Reshaping an antibody against a bacterial DUF1653 protein

The surface this antibody Fv covers on its target, a bacterial DUF1653 domain-containing protein, spans helices, strands and loops. It is rich in lysine and arginine, with acidic, aromatic and nonpolar side chains among them.

Target sequence: MENRIFHPGDIVRHFKRERLTEGEKRTNRYLYQIVGPAVHSETREPLMVYQALYGDFGLYVRPYAMFCSEVDHKKYPDVKQKYRFEKV

Starting antibody: VH: EVQLVQSGAEVKKPGSSVKVSCKASGGTFSNRFLSWVRQAPGQGLEWMGVILPIYGTTNYAQKFQGRVTITADESTSTAYMELSSLRSEDTAVYYCARPDGYYDLNDALDYWGQGTLVTVSS VL: NFMLTQPHSVSESPGKTVTISCTRSSGSFLSDDVQWYQQRPGSAPTTVIYDASYRPSGVPDRFSGSIDSSSNSASLTISGLKTEDEADYYCQSLDDSTNQLVFGGGTKLTVL

Here is the predicted structure of the unmutated complex.
């Protein structure tokens, strides 16, 4: 199944979650819930809207292609996760 | 390679305003946070505020709220910081700086301008 | 809303090891919450550690970073000290609740 199709309510993990300690992994740090794809009303840019499940539970948006992009393994050589966000 | 080039040094009188520019080249401008950080002589780094150019959204440190305005011009890839009602304690080197990552304020500020000395004296 | 506290200065001899601390006043550091910058006189800061323990390309492996959650502190460790390491060092974190960057007060490293 293609793991790159995101639906509202899906839970995703940011790649930085991989580096948390055991204690930190007991929290929702670097977990997000997909709100859904959107279009910037002025520029027509495709966006992904998602909500942090930790901290202040903030809403975030970024360009859809950037949301789907791969981890920069030169900068993060010990990260195993291929994509910046992956479904849990 | 990303480069941030700032406008030249300025000498200002108390009560006036200064506007420092920061021109970005060698990478994308609009979808990266850009912060302004100042450093008074012999003092530490002090964060002033941030802009996300594509949306024009800003967040200012409380100390500067009401005196600082950060703007961006996407067409020239240039950010601006204007500080009004200048006092002698505003004498400092003003830096623009940005992370390498997209939409993530928790990234290190990897790219810094050369700094702009603003001297406030009567 | 927290402060980052660093010692005002540290000194050590060439070839030795120094550790610069950064203590968060409230709330907990997490494993990726701190950046470290080096600033030589007359120059802009440069990143020497990001996400608590990673080195940018070009930073020598004698620079390392860590977090001790029990003391709510981060550390920058420089081993095999060289005279070129003499600089000011700043820790920096993000306050997630306000989306504001917080710098430590800075530490002057003298290599004698």
């Amino acid at each position: 199944m293609e793991n790159r199709i995101f639906h509202p309510g899906d839970i995703v993990r940011h790649f930085k979650r991989e580096r948390l300690t055991e204690g930190e992994k007991r929290t929702n740090r670097y977990l997000y819930q997909i709100v859904g794809p959107a279009v910037h009303s002025e520029t027509r840019e495709p966006l992904m809207v998602y909500q942090a499940l930790y901290g202040d539970f903030g809403l975030y948006v970024r360009p859809y292609a950037m949301f789907c992009s791969e981890v920069d393994h030169k900068k993060y050589p010990d990260v195993k996760q291929k994509y910046r966000f992956e479904k849990v | 390679e990303v480069q941030l080039v700032q406008s030249g040094a300025e000498v200002k009188k108390p009560g006036s305003s200064v506007k420092v520019s920061c021109k970005a080249s060698g990478g994308t401008f609009s979808n990266r946070f850009l912060s302004w950080v100042r450093q008074a002589p012999g003092q530490g780094l002090e964060w002033m505020g941030v802009i996300l150019p594509i949306y024009g959204t800003t967040n200012y440190a409380q100390k500067f709220q009401g005196r600082v305005t950060i703007t961006a011009d996407e067409s020239t890839s240039t950010a601006y910081m204007e500080l009004s009602s200048l006092r002698s304690e505003d004498t400092a080197v003003y830096y623009c700086a940005r992370p390498d990552g997209y939409y993530d304020l928790n990234d290190a500020l990897d790219y810094w301008g050369q700094g702009t000395l603003v001297t406030v004296s009567s | 809303n927290f402060m980052l506290t660093q010692p005002h200065s540290v000194s050590e001899s060439p070839g030795k090891t120094v550790t610069i601390s950064c203590t968060r006043s409230s709330g907990s550091f997490l494993s990726d919450d701190v950046q470290w910058y080096q600033q030589r006189p007359g120059s802009a800061p440069t990143t020497v550690i990001y996400d608590a323990s990673y080195r940018p390309s070009g930073v020598p492996d004698r620079f390392s970073g860590s977090i001790d959650s029990s003391s709510n502190s981060a550390s920058l460790t420089i081993s095999g000290l060289k005279t070129e390491d003499e600089a000011d060092y700043y820790c920096q974190s993000l306050d997630d609740s306000t989306n504001q960057l917080v710098f430590g007060g800075g530490t002057k490293l003298t290599v004698l």

All structures and effects here come from comparing computed predictions, and none is measured. Antibody residues are marked HC for heavy chain or LC for light chain and numbered sequentially along each; unmarked residues belong to the target. Each mutant is built on and compared with the incumbent, the best design so far.

Suppose someone swaps in HC Tyr102Pro/LC Leu30Glu. Is that a predicted upgrade for binding? No, more of a wash. The proline rests against target Met66 as the tyrosine does. The leucine lies against Glu24 and Arg29, whereas the glutamate only grazes Arg29 and forms no salt bridge. The starting design remains the incumbent.

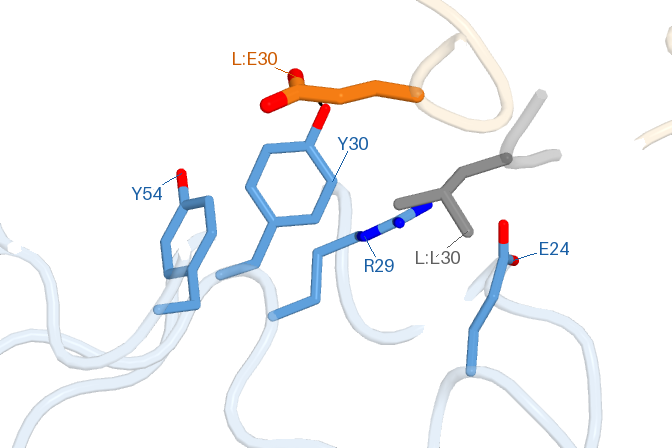
LC Leu30Glu beside target Glu24, Arg29, Tyr30 and Tyr54, with the old side chain gray, the new one orange and the target blue. These views use one predicted model apiece and draw its polar contacts as dashes; the discussion ignores those that don't recur across predictions.

Is LC Tyr50Glu a gain or a loss for modelled binding? Seemingly neither, so it is not kept. This framework tyrosine hydrogen-bonds to the backbone of target Lys75 and leans on Lys75 and Tyr76. The mutant cannot be placed reliably, so contacts do not explain the tie.

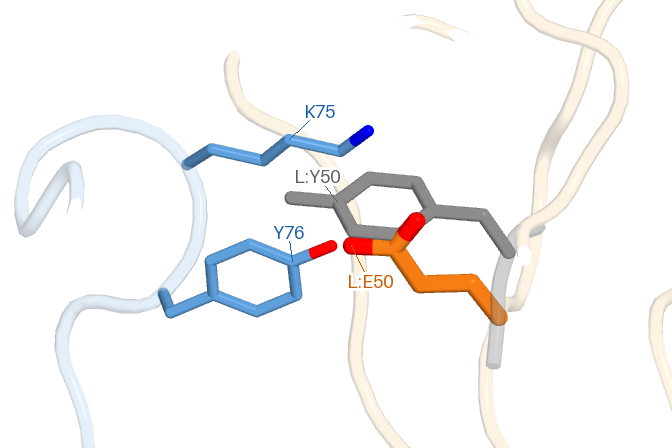
LC Tyr50Glu with target Lys75 and Tyr76.

Is the computed effect of LC Tyr50Asp on affinity enhancing, neutral or detrimental? Detrimental, and the incumbent stays. Aspartate may be too short to make up for the ring's contacts with Lys75 and Tyr76, although the mutant's geometry is uncertain.

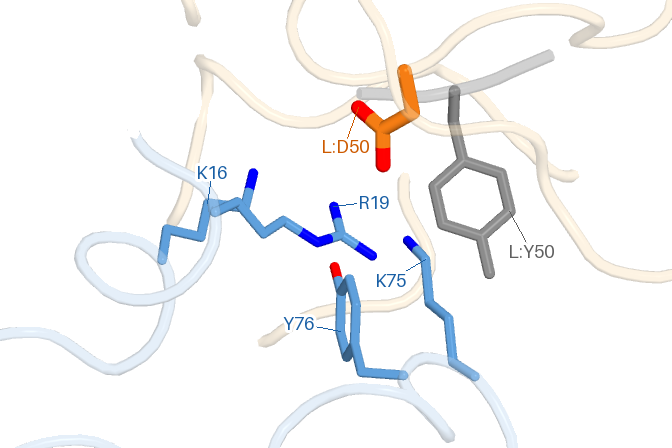
LC Tyr50Asp with target Lys16, Arg19, Lys75 and Tyr76.

Is HC Tyr55Trp/LC Asp96Glu predicted to bind better than, worse than or the same as the incumbent? Better, and both substitutions carry forward. In CDR-H2, tryptophan keeps the tyrosine's contact with target His40, adds a hydrogen bond to it and reaches Val61. In CDR-L3, the longer acid preserves the salt bridge to Arg29. The larger ring plausibly covers these strand residues more fully, but neither substitution is tested alone.

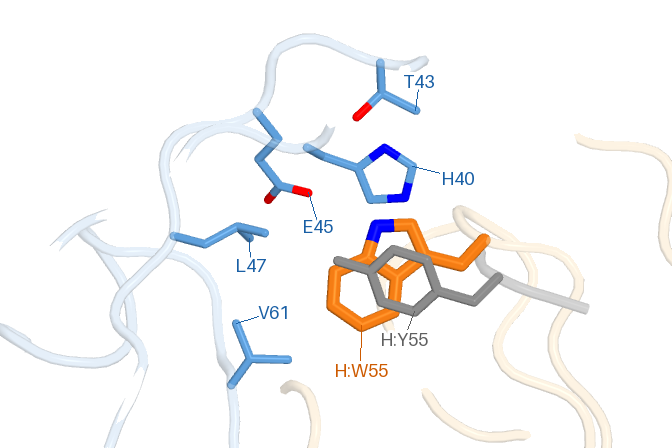
HC Tyr55Trp with target His40, Thr43, Glu45, Leu47 and Val61.

For LC Tyr50Glu on this new incumbent, which way, if any, does predicted binding move? Downward, so the tyrosine stays. Removing its contacts with Lys75 and Tyr76 may be the cost, but without a dependable structure the difference from the earlier tie is unexplained.

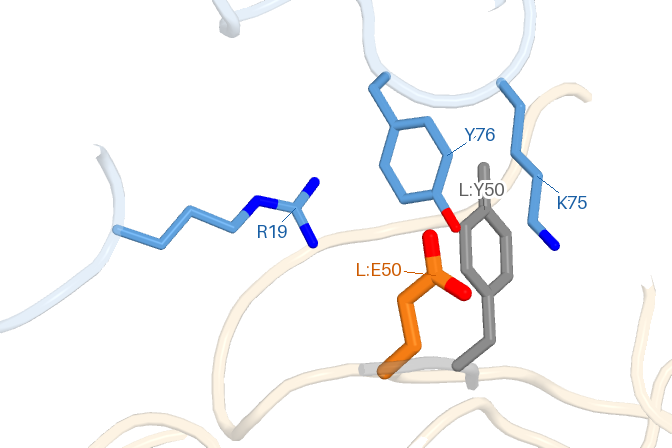
LC Tyr50Glu with target Arg19, Lys75 and Tyr76.

Suppose LC Tyr54Gln goes in. Would we expect an upgrade for binding? No, a downgrade, and it is dropped. This CDR-L2 tyrosine hydrogen-bonds to target Arg19 and Asp78 while lying against them, Tyr76 and Pro77. Glutamine can form hydrogen bonds but presumably cannot replace the broad ring; its own placement is unresolved.

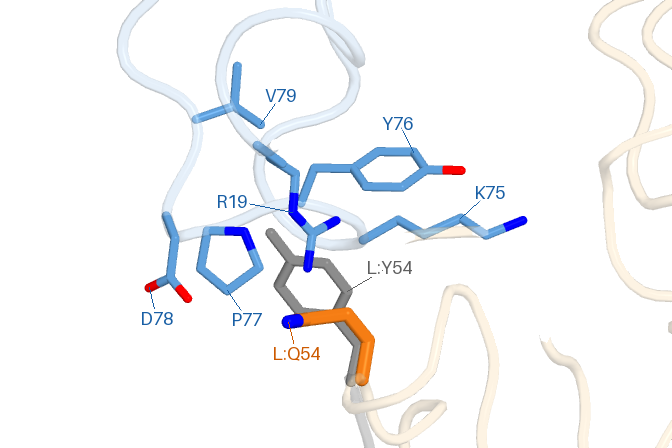
LC Tyr54Gln with target Arg19 and the stretch from Lys75 to Val79.

Would you call HC Gly101Gln a gain or a loss for predicted binding? Seemingly a wash, and the glycine remains. This CDR-H3 position goes from having no lasting contact to brushing Met66 and Asp72. Next door, HC Tyr102 leaves Met66 for Lys75 and Arg84, while HC Tyr103 picks up Met66, suggesting that contacts are mostly redistributed.

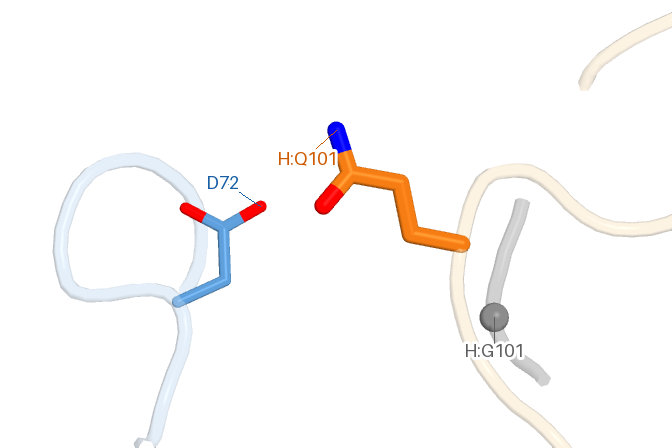
HC Gly101Gln with target Asp72.

How would you classify LC Tyr54Lys for modelled affinity: enhancing, neutral or detrimental? Strongly detrimental, so the incumbent holds. No trustworthy arrangement emerges. Lysine removes the ring that spans Arg19 and the loop from Tyr76 to Asp78, and its positive charge near Arg19 may be why it fares worse than glutamine.

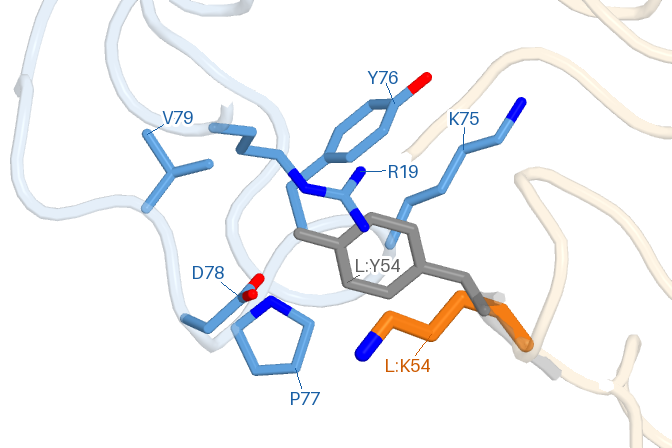
LC Tyr54Lys with target Arg19 and the stretch from Lys75 to Val79.

Is computed binding better, worse or the same with HC Asp104Glu/LC Asp33Leu? Better, making this the incumbent. The CDR-H3 aspartate hardly reaches Arg84, whereas glutamate, one methylene longer, forms salt bridges with Arg62 and Arg84. In CDR-L1, leucine gives up a salt bridge to Arg29 for a glancing touch, and LC Ser31 loses a hydrogen bond to the Arg19 backbone. The new bridges may outweigh these losses, though the result belongs to the pair.

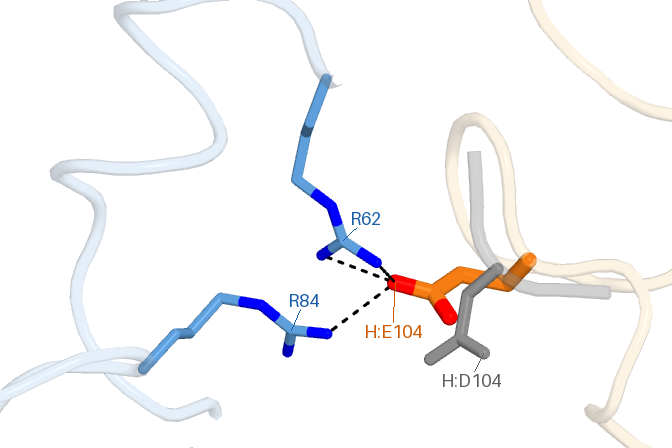
HC Asp104Glu with target Arg62 and Arg84.

For LC Tyr50Lys/LC Glu96Asp, what is the direction of any predicted change in binding? Steeply downward, and neither is kept. The mutant has no settled position on the target. Since aspartate at LC 96 bridges to Arg29 in the starting design, suspicion falls on putting lysine near Lys75 and Arg19, but that substitution is not isolated.

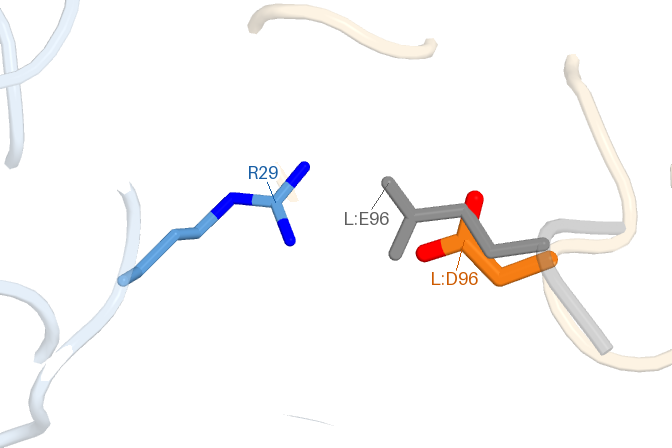
LC Glu96Asp with target Arg29, the mutant overlaid on the earlier design's pose.

Suppose someone introduces LC Asp32Glu/LC Glu96Tyr. Is that an upgrade for modelled binding? No, a large downgrade, and both are discarded. In the incumbent, both acids pair with Arg29, and LC Asp32 also touches and hydrogen-bonds to target Tyr30. Lengthening one acid and removing the other may disrupt this cluster, though the mutant's contacts are too uncertain to read.

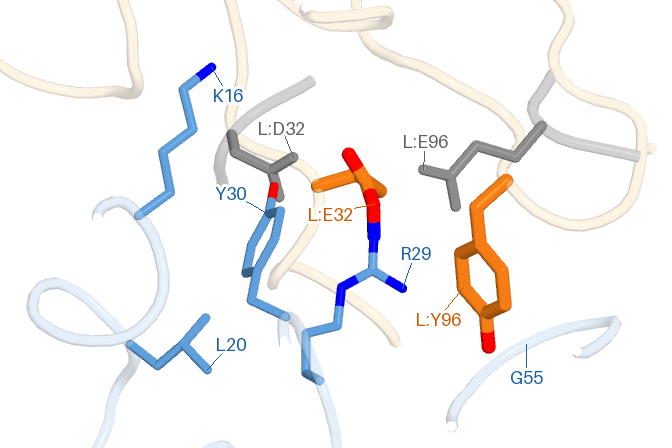
LC Asp32Glu/LC Glu96Tyr with target Lys16, Leu20, Arg29, Tyr30 and Gly55.

On the present incumbent, is LC Tyr50Glu a predicted gain or loss for binding? A gain, and it carries forward. Glutamate trades the tyrosine's packing and backbone hydrogen bond for salt bridges with Arg19 and Lys75. CDR-H3 gains too: HC Asp100 meets Lys75, HC Glu104 hydrogen-bonds to His14, and HC Asp107 to Tyr76. The same substitution loses before HC Asp104Glu/LC Asp33Leu arrives, so its value seems to depend on the rest of the interface.

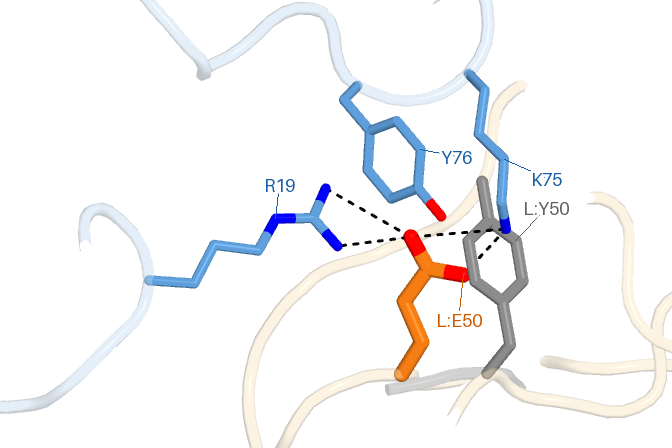
LC Tyr50Glu with target Arg19, Lys75 and Tyr76.

Is HC Glu104Asn/LC Ser31Asn enhancing, neutral or detrimental for expected affinity? Severely detrimental, leaving the incumbent in place. At HC 104, asparagine lacks the charge and reach that serve Arg62, Arg84 and His14. At LC 31, it may disturb the serine's hydrogen bonding to Glu24. Either could matter, and the complex is not modelled firmly enough to say.

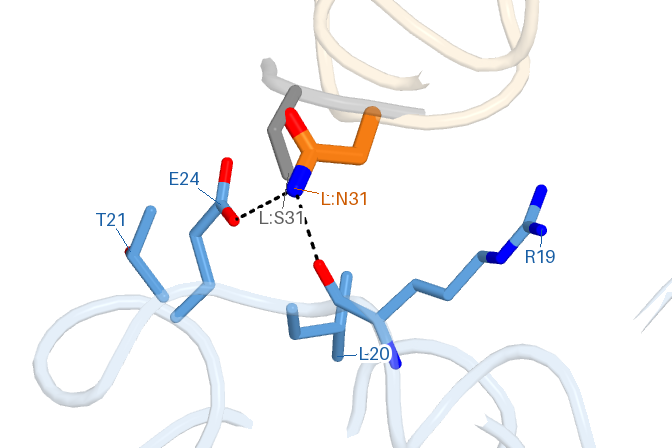
LC Ser31Asn with target Arg19, Leu20, Thr21 and Glu24.

Does HC Asn31Tyr/HC Gly101Gln come out better, worse or the same in predicted binding? Better, and both are adopted. In CDR-H1, tyrosine retains the asparagine's contact with Met66, extends to Pro63 and hydrogen-bonds to Glu45. Where glycine offers no steady contact, glutamine now hydrogen-bonds to Asp72 and Arg84 and nestles against Lys75 and Tyr76. It is neutral alone on an earlier incumbent, but its contacts differ here, so the credit cannot be divided.

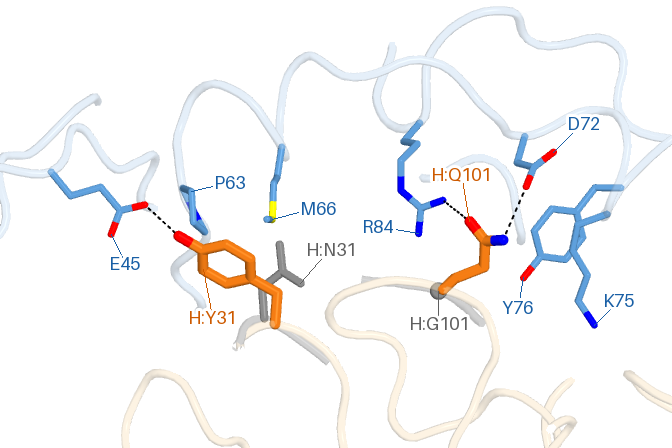
HC Asn31Tyr/HC Gly101Gln with target Glu45, Pro63, Met66, Asp72, Lys75, Tyr76 and Arg84.

For LC Asp32Ser/LC Glu50Tyr, which way, if any, does computed binding go? Sharply downward, so both acids stay. Serine loses the aspartate's hold on Leu20, Arg29 and Tyr30. Tyrosine recovers its hydrogen bond to the Lys75 backbone but forfeits the bridges to Arg19 and Lys75. Other contacts come and go, including a new bridge from HC Asp107 to Lys75, apparently too little to offset the lost charge pairing.

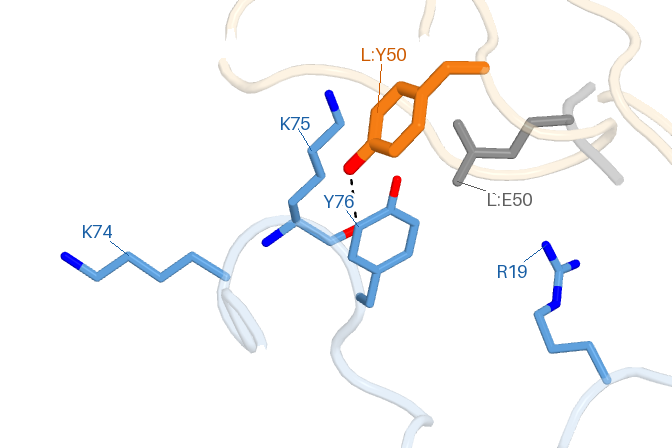
LC Glu50Tyr with target Arg19, Lys74, Lys75 and Tyr76.

Suppose the substitution is LC Phe29Leu. Is that a predicted upgrade for binding? Yes, an upgrade, and it joins the incumbent. Neither side chain steadily touches the target, and elsewhere HC Gln101 loses contact with Lys75. The contacts do not explain the gain; an effect on the shape of CDR-L1 is only a guess.

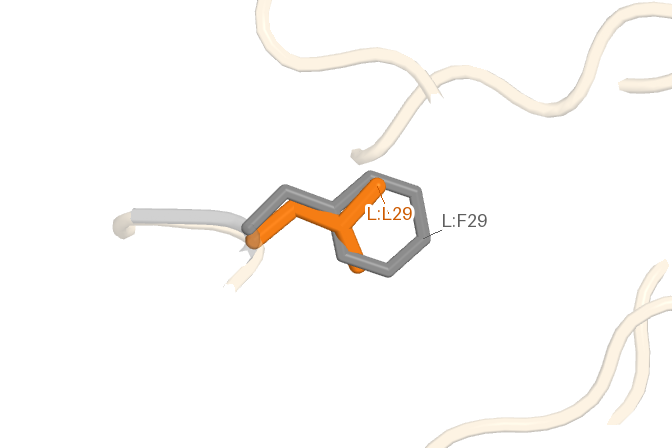
LC Phe29Leu, with no target residue near enough to draw.

In your view, is HC Tyr103Arg/LC Ser31Phe a gain or a loss for modelled binding? A heavy loss, and it is set aside. The tyrosine covers Arg62, Pro63 and Met66, whereas arginine makes a backbone hydrogen bond to Arg62 and brings positive charge near Lys16 and Lys75. Phenylalanine exchanges the serine's hydrogen bonds to Glu24 for contact with Arg19. The antibody shifts, and HC Trp55 no longer rests on His40. Repulsion and added bulk may both contribute.

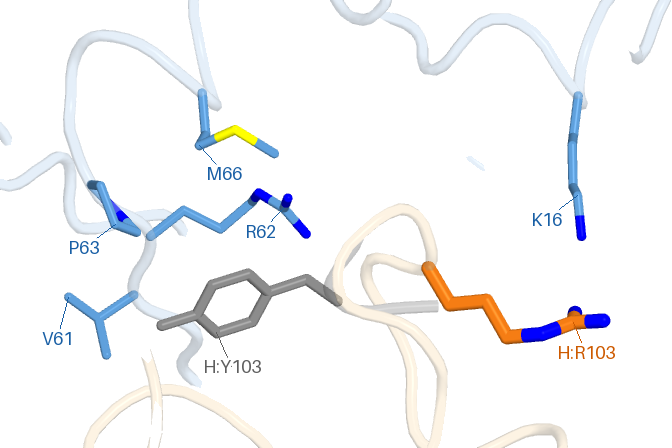
HC Tyr103Arg with target Lys16, Val61, Arg62, Pro63 and Met66.

Is the predicted effect of HC Gln101His/LC Glu50Asp on affinity enhancing, neutral or detrimental? Neutral, so the incumbent stands. Histidine hydrogen-bonds to and leans on Arg84 but lets go of Asp72 and Tyr76. The shorter acid keeps its bridge to Arg19 and loses Lys75, which pairs with HC Asp100 instead, perhaps in compensation.

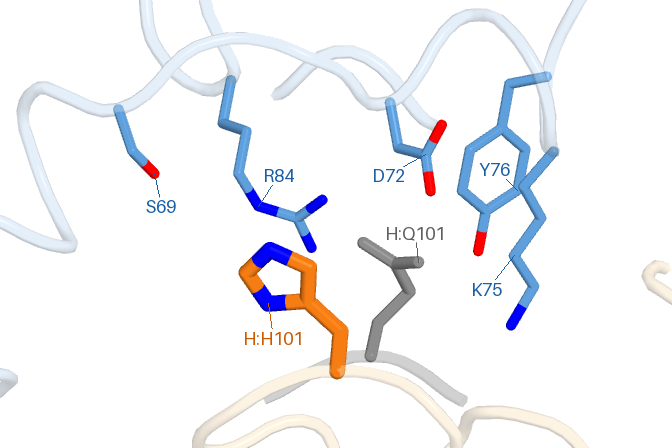
HC Gln101His with target Ser69, Asp72, Lys75, Tyr76 and Arg84.

The best design overall carries HC Asn31Tyr/Tyr55Trp/Gly101Gln/Asp104Glu and LC Phe29Leu/Asp33Leu/Tyr50Glu/Asp96Glu. It is predicted to bind far better than the start, with a confidently modelled interface.

Its sequence: VH: EVQLVQSGAEVKKPGSSVKVSCKASGGTFSYRFLSWVRQAPGQGLEWMGVILPIWGTTNYAQKFQGRVTITADESTSTAYMELSSLRSEDTAVYYCARPDQYYELNDALDYWGQGTLVTVSS VL: NFMLTQPHSVSESPGKTVTISCTRSSGSLLSDLVQWYQQRPGSAPTTVIEDASYRPSGVPDRFSGSIDSSSNSASLTISGLKTEDEADYYCQSLDESTNQLVFGGGTKLTVL

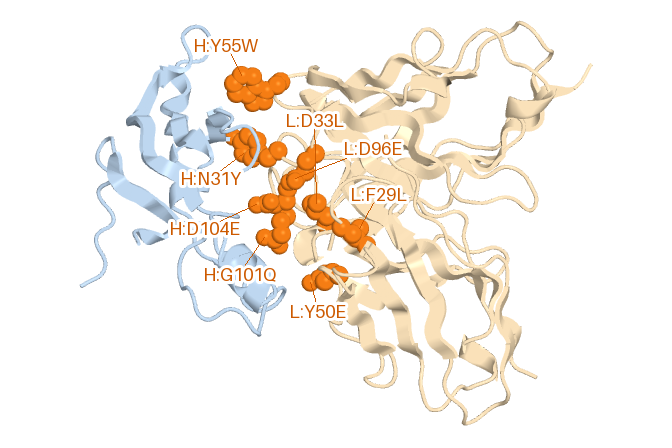
The whole final complex, with the target pale blue, the antibody pale orange and side chains that differ from the start as orange spheres.

The predictions favor acids that reach this target's basic side chains: HC Glu104 for Arg62 and Arg84, LC Asp32 and LC Glu96 for Arg29, LC Asp51 for Lys16 and Arg19, HC Asp107 for Lys16, and HC Asp110 for Lys75. LC Glu50, between Arg19 and Lys75, is favored only in a suitable background, and the acid at LC 33 can be spared, at least alongside HC Glu104.

They also favor aromatic rings at HC 55 against His40, at HC 31 and HC 103 around Met66, and at LC 54 against Arg19 and Asp78. Hydrogen bonders suit LC 31, facing Glu24, and HC 101, facing Arg84, while leucine is preferred to phenylalanine at LC 29. The changes to avoid, several judged only in pairs, are positive charge at LC 50, LC 54 or HC 103, loss of the LC 54 ring, bulkier residues at LC 31, and disturbance of the acids at LC 32, LC 96 and HC 104.